Side-chain replacements in a minibinder for a But2 domain protein

The target is a ubiquitin 3 binding protein But2 C-terminal domain-containing protein from the fungal order Pleosporales, possibly just one domain of it. The site is a patch of strands and loops mixing aromatic and charged side chains.

Target sequence: MRALTLLAVLFGASSTATLIHTEFPHLLIALKQSQPDTHFDTQFDATVSYFNATGLSKHVEISFDVPDNEAAICRLNFLINTSPQKNAPYSLSGMPPYALNISRLQPTINKDTDTWNSRPNVTDYMATYLLTQAGSVSTAFSKWFPCPKGQIAQFLLLPADEERDFEYYWFELDYPKQDGGPHGVVLEMHT

Starting binder, 89 residues: MEELTEKQKKKIKRSLVSFFAHIAERQKNKKYTEEVIKKKVKKALEAGNKEAAVEFVKEMVGNFGLPDPQMKKHLVKKGVKYIDFEIAQ

Predicted complex (target, then binder):
């Protein structure tokens, strides 16, 4: 038992944050700048976009019911399932690089009335994801945060900038790992 | 059986009509117009309980002929969650 073995144990302990649960959103609510006072009901799919010719965006409100489990630390993730057997629906267009942001909202989404103009306040910047036409996703920024267990946690998905055309459409799906894993936005819960 | 209030039925009807109309739109399904969907949802809610509404969601999702069983499962889960959310309000 040398000092290196003790150091490896300490390093291993600090790196043993374990994914124990992946939560899927129960709300996906479109906010459309072209219809800024129109409410859209929650759906199973979503679009995030910016069109430079019009200057108009689409954002998505996201809500999670966060389970009360053993997890201590959470992060968001954004995933594309490219399994040819599942052919999960998505489309990506615009001018590369393709990037979307996630911001945290005050947990006051009104699923019956929210519009582009009446959305909850943004409280924090959480993540930026880079997408490719091949369906890869890389993380430019991502915050770890204490899991809000037993509460709702709410977020806004939006284009990373308002300089380039961007449109990403997806059908939110909770495929298991053997089918290529989740497709869309998820909340990862880690011990 | 959990009995639904008139307020709950109204909210569930709005949510399920929107949900199924959107599925029909994405599939380009011409059989299930919004008017057909409204009639089917209204009839399903006449039973006045959650269990009947849940069974209707399962039946209706099945009627769309989706090619992937996991996609059907996911949509059933979503429709049931919409019912539960309206009841909890």
């Amino acid at each position: 038992m040398r000092a290196l073995t003790l150091l490896a144990v300490l390093f291993g302990a600090s790196s043993t944050a374990t994914l124990i649960h992946t939560e899927f959103p129960h709300l996906l609510i479109a906010l459309k700048q072209s219809q800024p006072d129109t409410h859209f009901d929650t759906q199973f799919d979503a679009t995030v976009s910016y069109f430079n010719a019009t200057g108009l965006s689409k954002h998505v409100e996201i809500s999670f019911d966060v389970p009360d489990n053993e997890a201590a630390i959470c992060r968001l993730n954004f995933l594309i399932n490219t399994s040819p057997q599942k052919n999960a629906p998505y489309s990506l267009s615009g001018m590369p690089p393709y990037a979307l942001n996630i911001s945290r909202l005050q947990p006051t989404i009104n699923k019956d009335t929210d519009t582009w103009n009446s959305r909850p306040n943004v409280t924090d910047y959480m993540a930026t994801y880079l997408l490719t036409q091949a369906g890869s996703v890389s993380t430019a920024f991502s915050k770890w945060f204490p899991c809000p267990k037993g509460q709702i946690a709410q977020f806004l998905l939006l284009p990373a900038d308002e300089e380039r055309d961007f449109e990403y459409y997806w059908f939110e799906l909770d495929y298991p790992k053997q089918d290529g894993g989740p497709h869309g936005v998820v909340l990862e819960m880690h011990t | 059986m959990e009995e639904l209030t008139e307020k709950q039925k109204k909210k569930i009807k709005r949510s399920l009509v929107s949900f199924f109309a959107h599925i029909a739109e994405r599939q380009k399904n011409k059989k299930y117009t919004e008017e057909v969907i409204k009639k089917k949802v209204k009839k399903a809610l006449e039973a006045g309980n959650k269990e009947a509404a849940v069974e209707f969601v399962k039946e209706m999702v099945g009627n769309f002929g989706l090619p992937d069983p996991q996609m059907k499962k996911h949509l059933v889960k979503k429709g049931v969650k919409y019912i539960d959310f309206e009841i909890a309000q």

The binder's helix 1 lies along the target stretch from His39 to Asp45. Helix 4 runs from the target's Phe171 to Tyr175 segment across to His26 and Lys111, and a loop just before that helix reaches target Lys86. All structures here are predicted, and every verdict on binding is computed from their interfaces rather than measured. Each round makes one replacement in the current lead, meaning the best design so far.

1. Phe85Tyr changes a helix 4 residue that rests against target His26 and Lys111. With this replacement, predicted binding comes out much stronger than for the starting design. Tyrosine keeps that packing and adds a hydrogen bond to target Asp65, while binder Asp68 settles against target Tyr175. The likely benefit is a hydroxyl that finds a polar partner without displacing the ring. Tyr85 is carried forward.

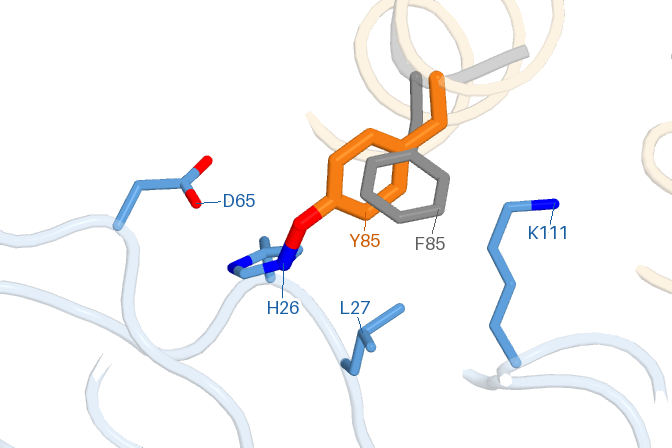
Phe85Tyr, with the old side chain gray, the new one orange, and target His26, Leu27, Asp65 and Lys111 blue. In every panel, a dashed line is a polar contact in that particular model; the text counts only contacts that most of the models share.

2. Glu86Asp shortens a helix 4 acid that forms a salt bridge with target Lys111 and sits near the like-charged target Asp112. The variant's computed affinity is higher than the current lead's. Both the attraction and the repulsion persist, so the contacts don't explain the gain, though the shorter chain may give up less freedom on binding. Asp86 joins Tyr85 in the lead.

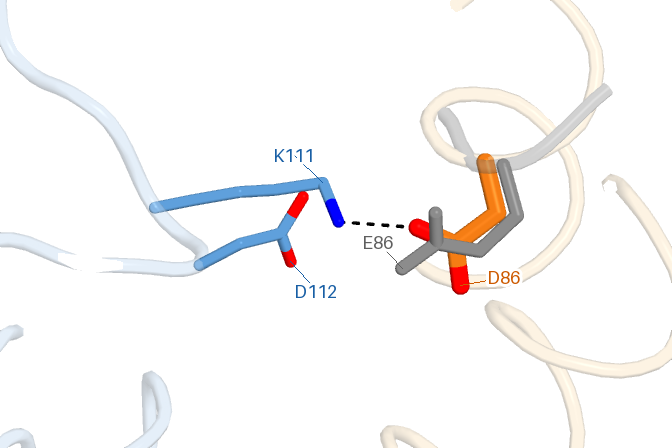
Glu86Asp beside target Lys111 and Asp112.

3. Leu75Asn puts an amide on helix 4 where leucine nestles against target Phe44 and Phe171. In the model, this variant seems to bind far less strongly than the current lead. No reliable bound arrangement emerges. Asparagine is close to leucine in size, so I suspect the cost of burying a polar group against aromatic rings. Leu75 stays.

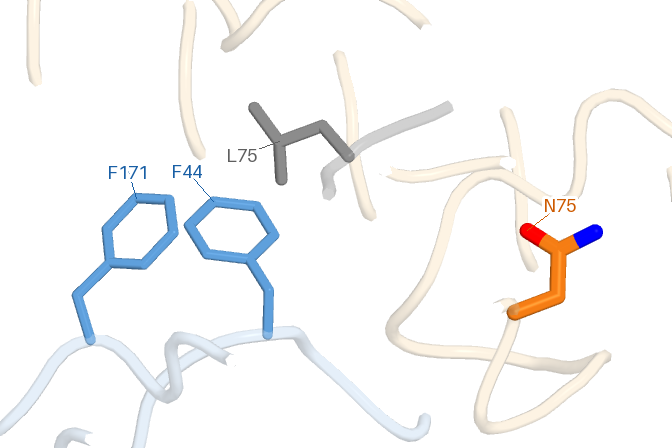
Leu75Asn overlaid on the lead's pose, with target Phe44 and Phe171.

4. Arg26Tyr replaces a helix 1 arginine that pairs with target Asp45 and leans on Phe44 and Tyr169. The way I read the prediction, this is a large loss for binding. The binder cannot be placed with confidence. Tyrosine might suit the aromatic neighbours, but it cannot supply the positive charge that Asp45 probably calls for. Arg26 is kept.

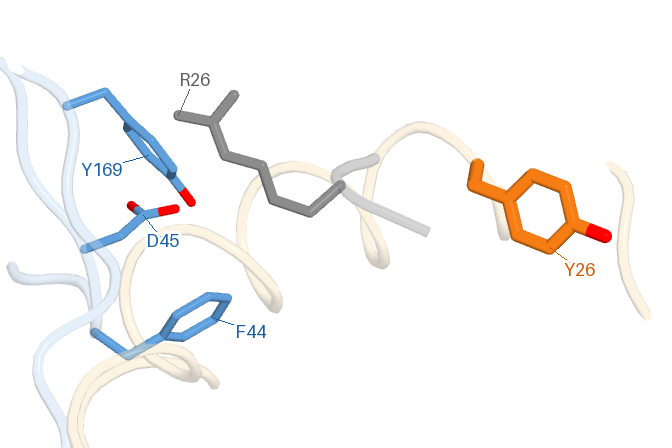
Arg26Tyr overlaid on the lead's pose, with target Phe44, Asp45 and Tyr169.

5. His22Val alters helix 1 where histidine lies against target Gln43 and Phe44 and hydrogen-bonds to Asp45. Bearing this replacement, the binder is predicted to bind much more weakly than the current lead. Valine retains the packing but loses the hydrogen bond, and binder Arg14 and Arg26 stop packing against target Asp112 and Tyr169, respectively. Nonpolar contact alone is apparently not enough here, and His22 remains.

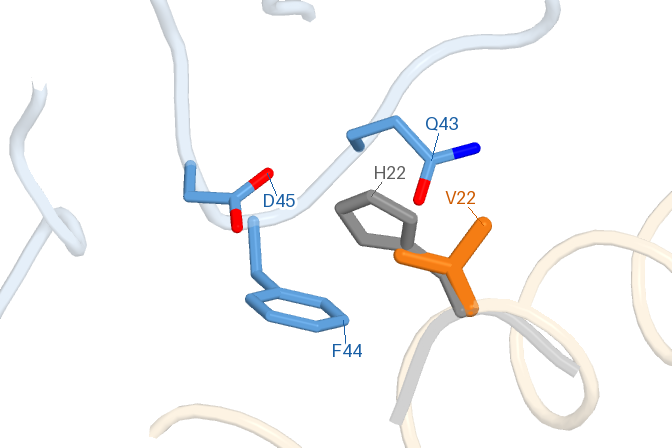
His22Val beside target Gln43, Phe44 and Asp45.

6. Met71Phe changes a helix 4 residue tucked against target Pro89, Phe171 and Leu173. With phenylalanine in place, the modelled binder appears to fall far short of the current lead. The ring touches the same residues, but elsewhere binder Arg26 and Asp68 lose their packing with target Phe44 and Tyr175, and binder Lys81 loses its salt bridge to target Asp65. A rigid ring may shift the binder where flexible methionine adapts. Met71 stays.

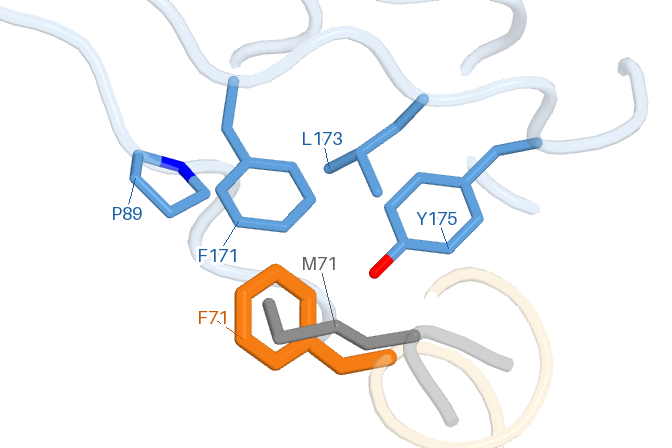
Met71Phe among target Pro89, Phe171, Leu173 and Tyr175.

7. Asp68Gly removes a loop side chain that forms a salt bridge with target Lys86 and both hydrogen-bonds to and rests on Tyr175. With glycine, predicted binding comes out far weaker than for the current lead. The model finds no dependable pose. The missing carboxylate is the likely cause, perhaps compounded by a floppier loop. The lead keeps Asp68.

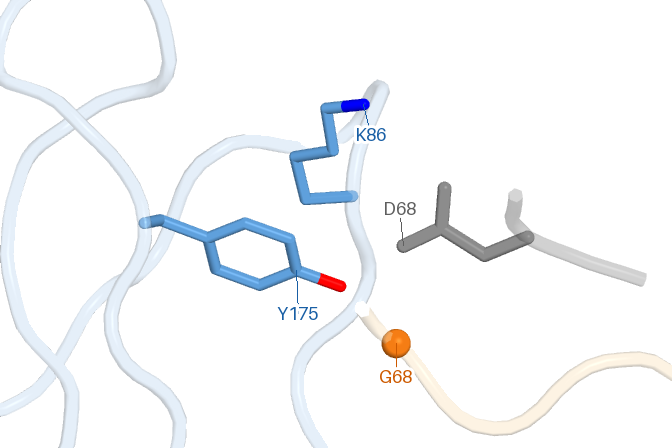
Asp68Gly overlaid on the lead's pose, with target Lys86 and Tyr175.

8. Lys78Glu reverses the charge of a helix 4 residue that hydrogen-bonds to the backbone of target Pro25. Computed affinity is much lower than the current lead's. Glutamate only grazes target Phe44. Binder Ser18 also loses its hydrogen bond to target Asp41, and binder Arg26 and His74 lose packing with target Phe44 and Glu172. A carboxylate cannot stand in for lysine as a hydrogen-bond donor, which plausibly starts the trouble. Lys78 is retained.

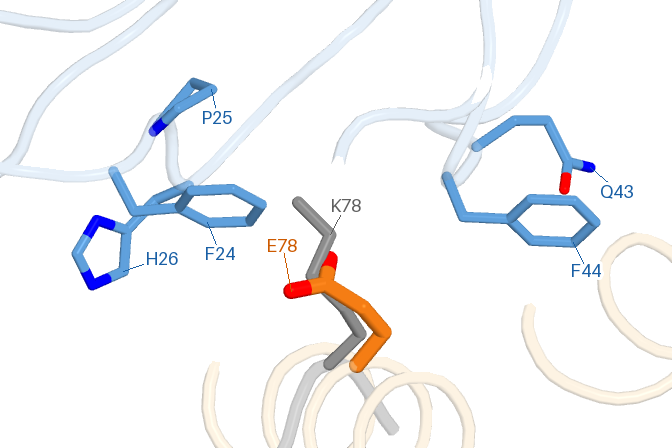
Lys78Glu with target Phe24, Pro25, His26, Gln43 and Phe44.

9. Asp68Glu lengthens the loop acid that engages target Lys86 and Tyr175. Going by the prediction, this variant seems to bind less strongly than the current lead. The binder adopts a different pose, in which glutamate has no lasting contact with the target. Taken with the glycine result, this suggests that the position needs both the charge and aspartate's particular reach. Asp68 stays.

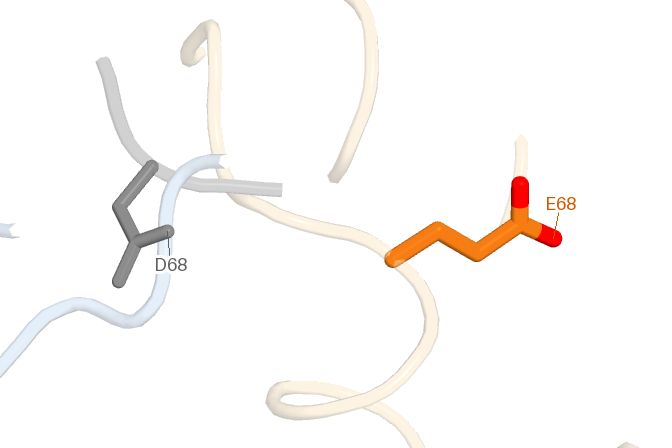
Asp68Glu, with the previous binder overlaid on the new pose and no target residue near enough to draw.

10. Arg26Pro returns to the helix 1 arginine that contacts target Phe44, Asp45 and Tyr169. As I see it, the computed result is a heavy loss for binding. There is no trustworthy pose to inspect. Like tyrosine, proline cannot form the salt bridge, and without a backbone NH it probably disturbs the helix too. The lead is unchanged.

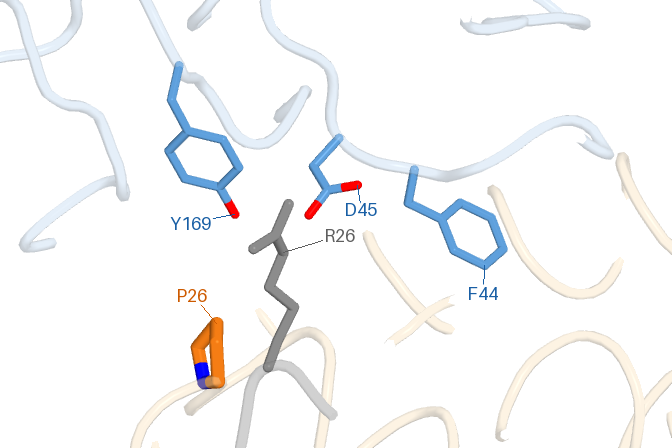
Arg26Pro with target Phe44, Asp45 and Tyr169.

11. Arg14Ser trims a helix 1 arginine that forms a salt bridge with target Asp41, hydrogen-bonds to His39 and the Asp112 backbone, and lies against Asp112. Carrying serine, the binder is expected to bind far more weakly than the current lead. Serine makes no steady contact, and binder His74 loses its packing with target Asp174. A short, neutral side chain presumably cannot span these target loops. Arg14 remains.

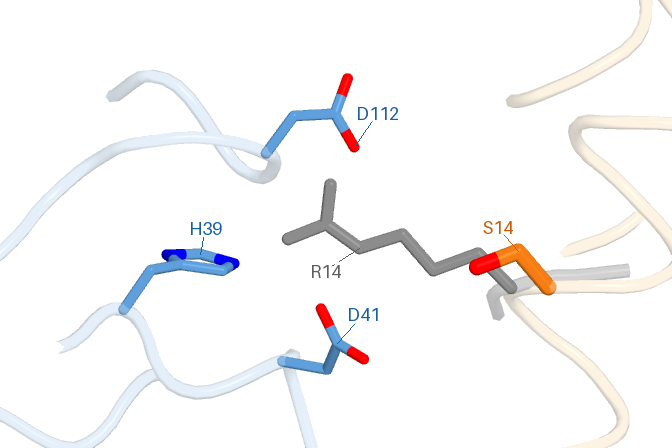
Arg14Ser with target His39, Asp41 and Asp112.

12. Phe19Gln exchanges a helix 1 ring that sits against target Phe44 for a polar side chain. With glutamine in place, the binder is predicted to underperform the current lead by a wide margin. Its position on the target becomes uncertain. As with Leu75Asn, my inference is that target Phe44 favors a hydrophobic cover. Phe19 is kept.

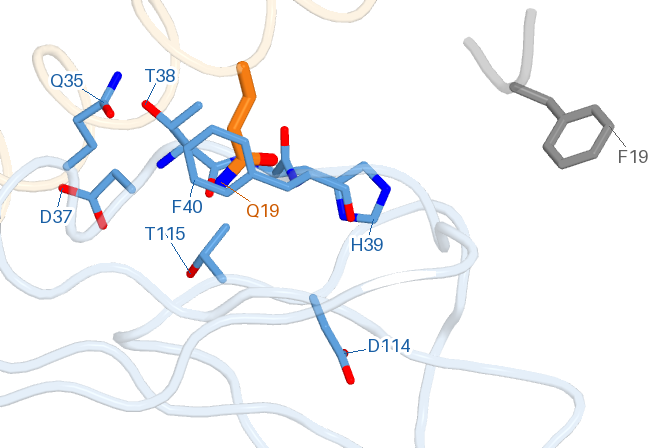
Phe19Gln overlaid on the lead's pose, with target Gln35, Asp37, Thr38, His39, Phe40, Asp114 and Thr115.

13. Asp86Gln neutralizes the helix 4 acid that pairs with target Lys111 close to Asp112. With this replacement, modelled binding comes out much weaker than for the current lead. Glutamine merely brushes both residues. Binder Ser18 loses its hydrogen bond to target Asp41, and binder Arg14 and His74 lose packing with target Asp112 and Asp174. The salt bridge seems to be worth more than relief from the nearby like charge. Asp86 stays.

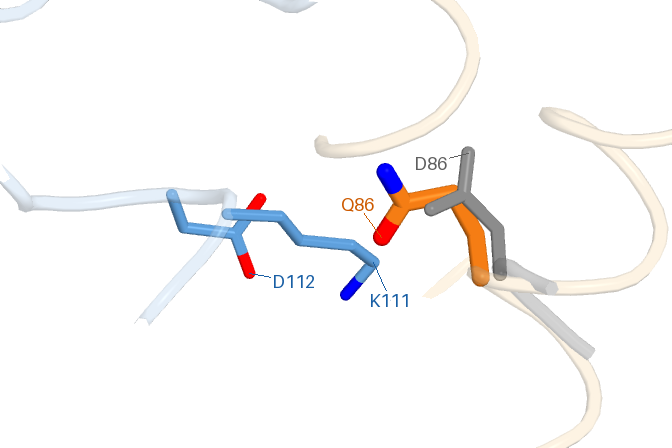
Asp86Gln beside target Lys111 and Asp112.

14. Tyr82Thr shrinks a helix 4 residue that rests on target Thr42 and hydrogen-bonds to the Gln43 backbone. Predicted affinity is far lower than the current lead's. No convincing complex forms in the model, so there are no contacts to explain why. Threonine's branching next to the backbone suits helices poorly, which may matter apart from any lost contact. The replacement is dropped.

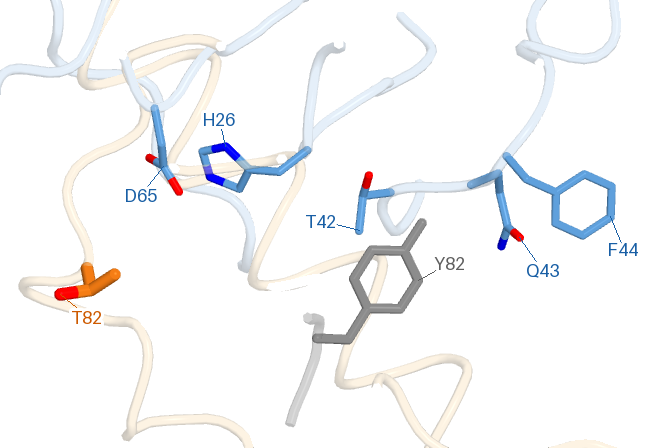
Tyr82Thr overlaid on the lead's pose, with target His26, Thr42, Gln43, Phe44 and Asp65.

15. Tyr82Asp puts a small acid in place of that same tyrosine, next to target Thr42 and Gln43. In the prediction, this variant seems to bind much more strongly than the current lead. Aspartate itself hardly reaches Thr42. However, binder Lys78, one turn away, leaves the target Pro25 backbone to hydrogen-bond with target Thr42 and lie against Thr42 and Gln43. Removing the ring may open space while the negative charge steers the lysine, something neutral threonine would not do. Asp82 is carried forward.

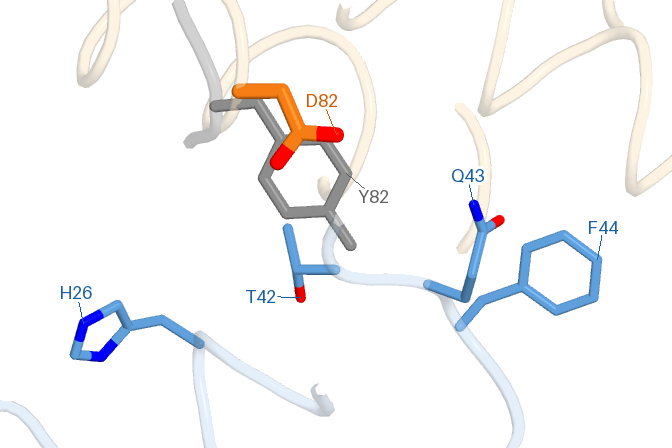
Tyr82Asp with target His26, Thr42, Gln43 and Phe44.

16. Arg14Met gives helix 1 a long, uncharged side chain where arginine bonds to target His39, Asp41 and the Asp112 backbone. I read the computed outcome as a major loss for binding. The model cannot settle on a placement. Since serine and methionine both fare poorly, the position probably depends on arginine's charged, hydrogen-bonding tip, and length alone does not suffice. Arg14 stays.

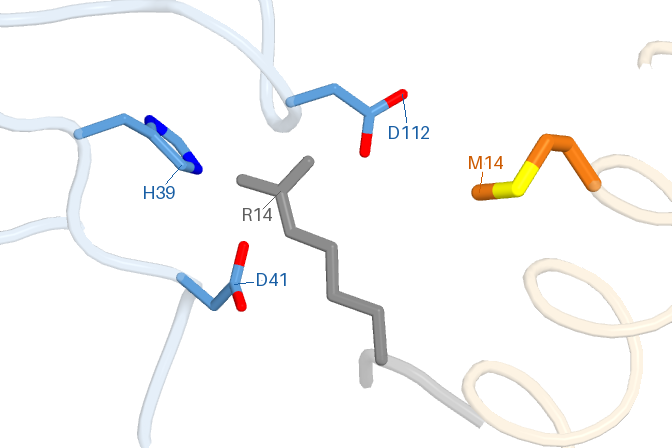
Arg14Met overlaid on the lead's pose, with target His39, Asp41 and Asp112.

17. Gln89Trp enlarges the binder's C-terminal residue, which lies beyond helix 4 and only skims target Lys111 and Asp112. With tryptophan in place, the modelled binder appears to trail the current lead badly. It has no credible pose, a result that glutamine's faint contacts don't explain. Possibly a bulky ring fits poorly beside this charged loop. Gln89 is retained.

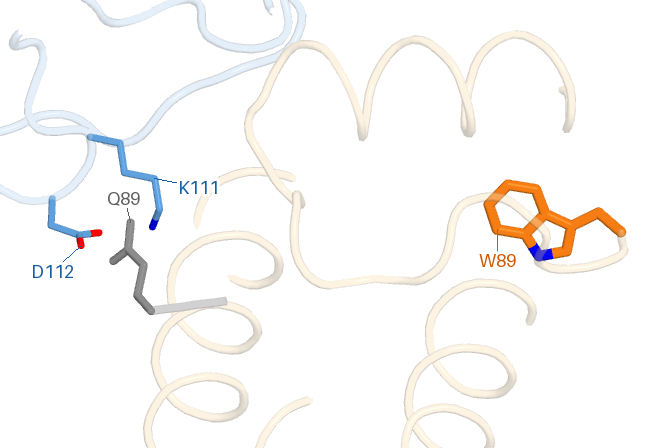
Gln89Trp overlaid on the lead's pose, with target Lys111 and Asp112.

The best design overall is the one from round 15, combining Tyr82Asp, Phe85Tyr and Glu86Asp. Its predicted binding is far stronger than the starting design's, and its interface is modelled with confidence.

Final sequence: MEELTEKQKKKIKRSLVSFFAHIAERQKNKKYTEEVIKKKVKKALEAGNKEAAVEFVKEMVGNFGLPDPQMKKHLVKKGVKDIDYDIAQ

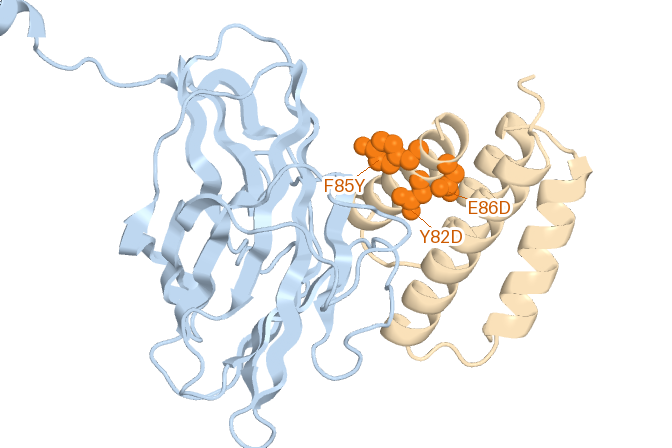
The whole final complex, with the target pale blue, the binder pale orange, and binder Asp82, Tyr85 and Asp86 as orange spheres.

For this target, the predictions favor a hydrophobic centre surrounded by well-placed polar groups. Binder Phe19 and Leu75 cover target Phe44, along with the untested Ile23, while flexible Met71 fits against target Pro89 and Leu173. Helix 1 needs positive charge and hydrogen bonding, with Arg14 facing target Asp41, and His22 and Arg26 facing target Asp45. Short acids at binder positions 68 and 86 suit target Lys86 and Lys111 better than glutamate does. Position 85 does better with a ring whose hydroxyl reaches target Asp65, and aspartate at 82 appears to help indirectly, through binder Lys78.

The predictions argue against polar side chains at 19 and 75, giving up either arginine or the hydrogen bond at 22, removing the charge at 68 or 86, and reversing it at 78. They also disfavor threonine at 82 and bulky rings at 71 and 89.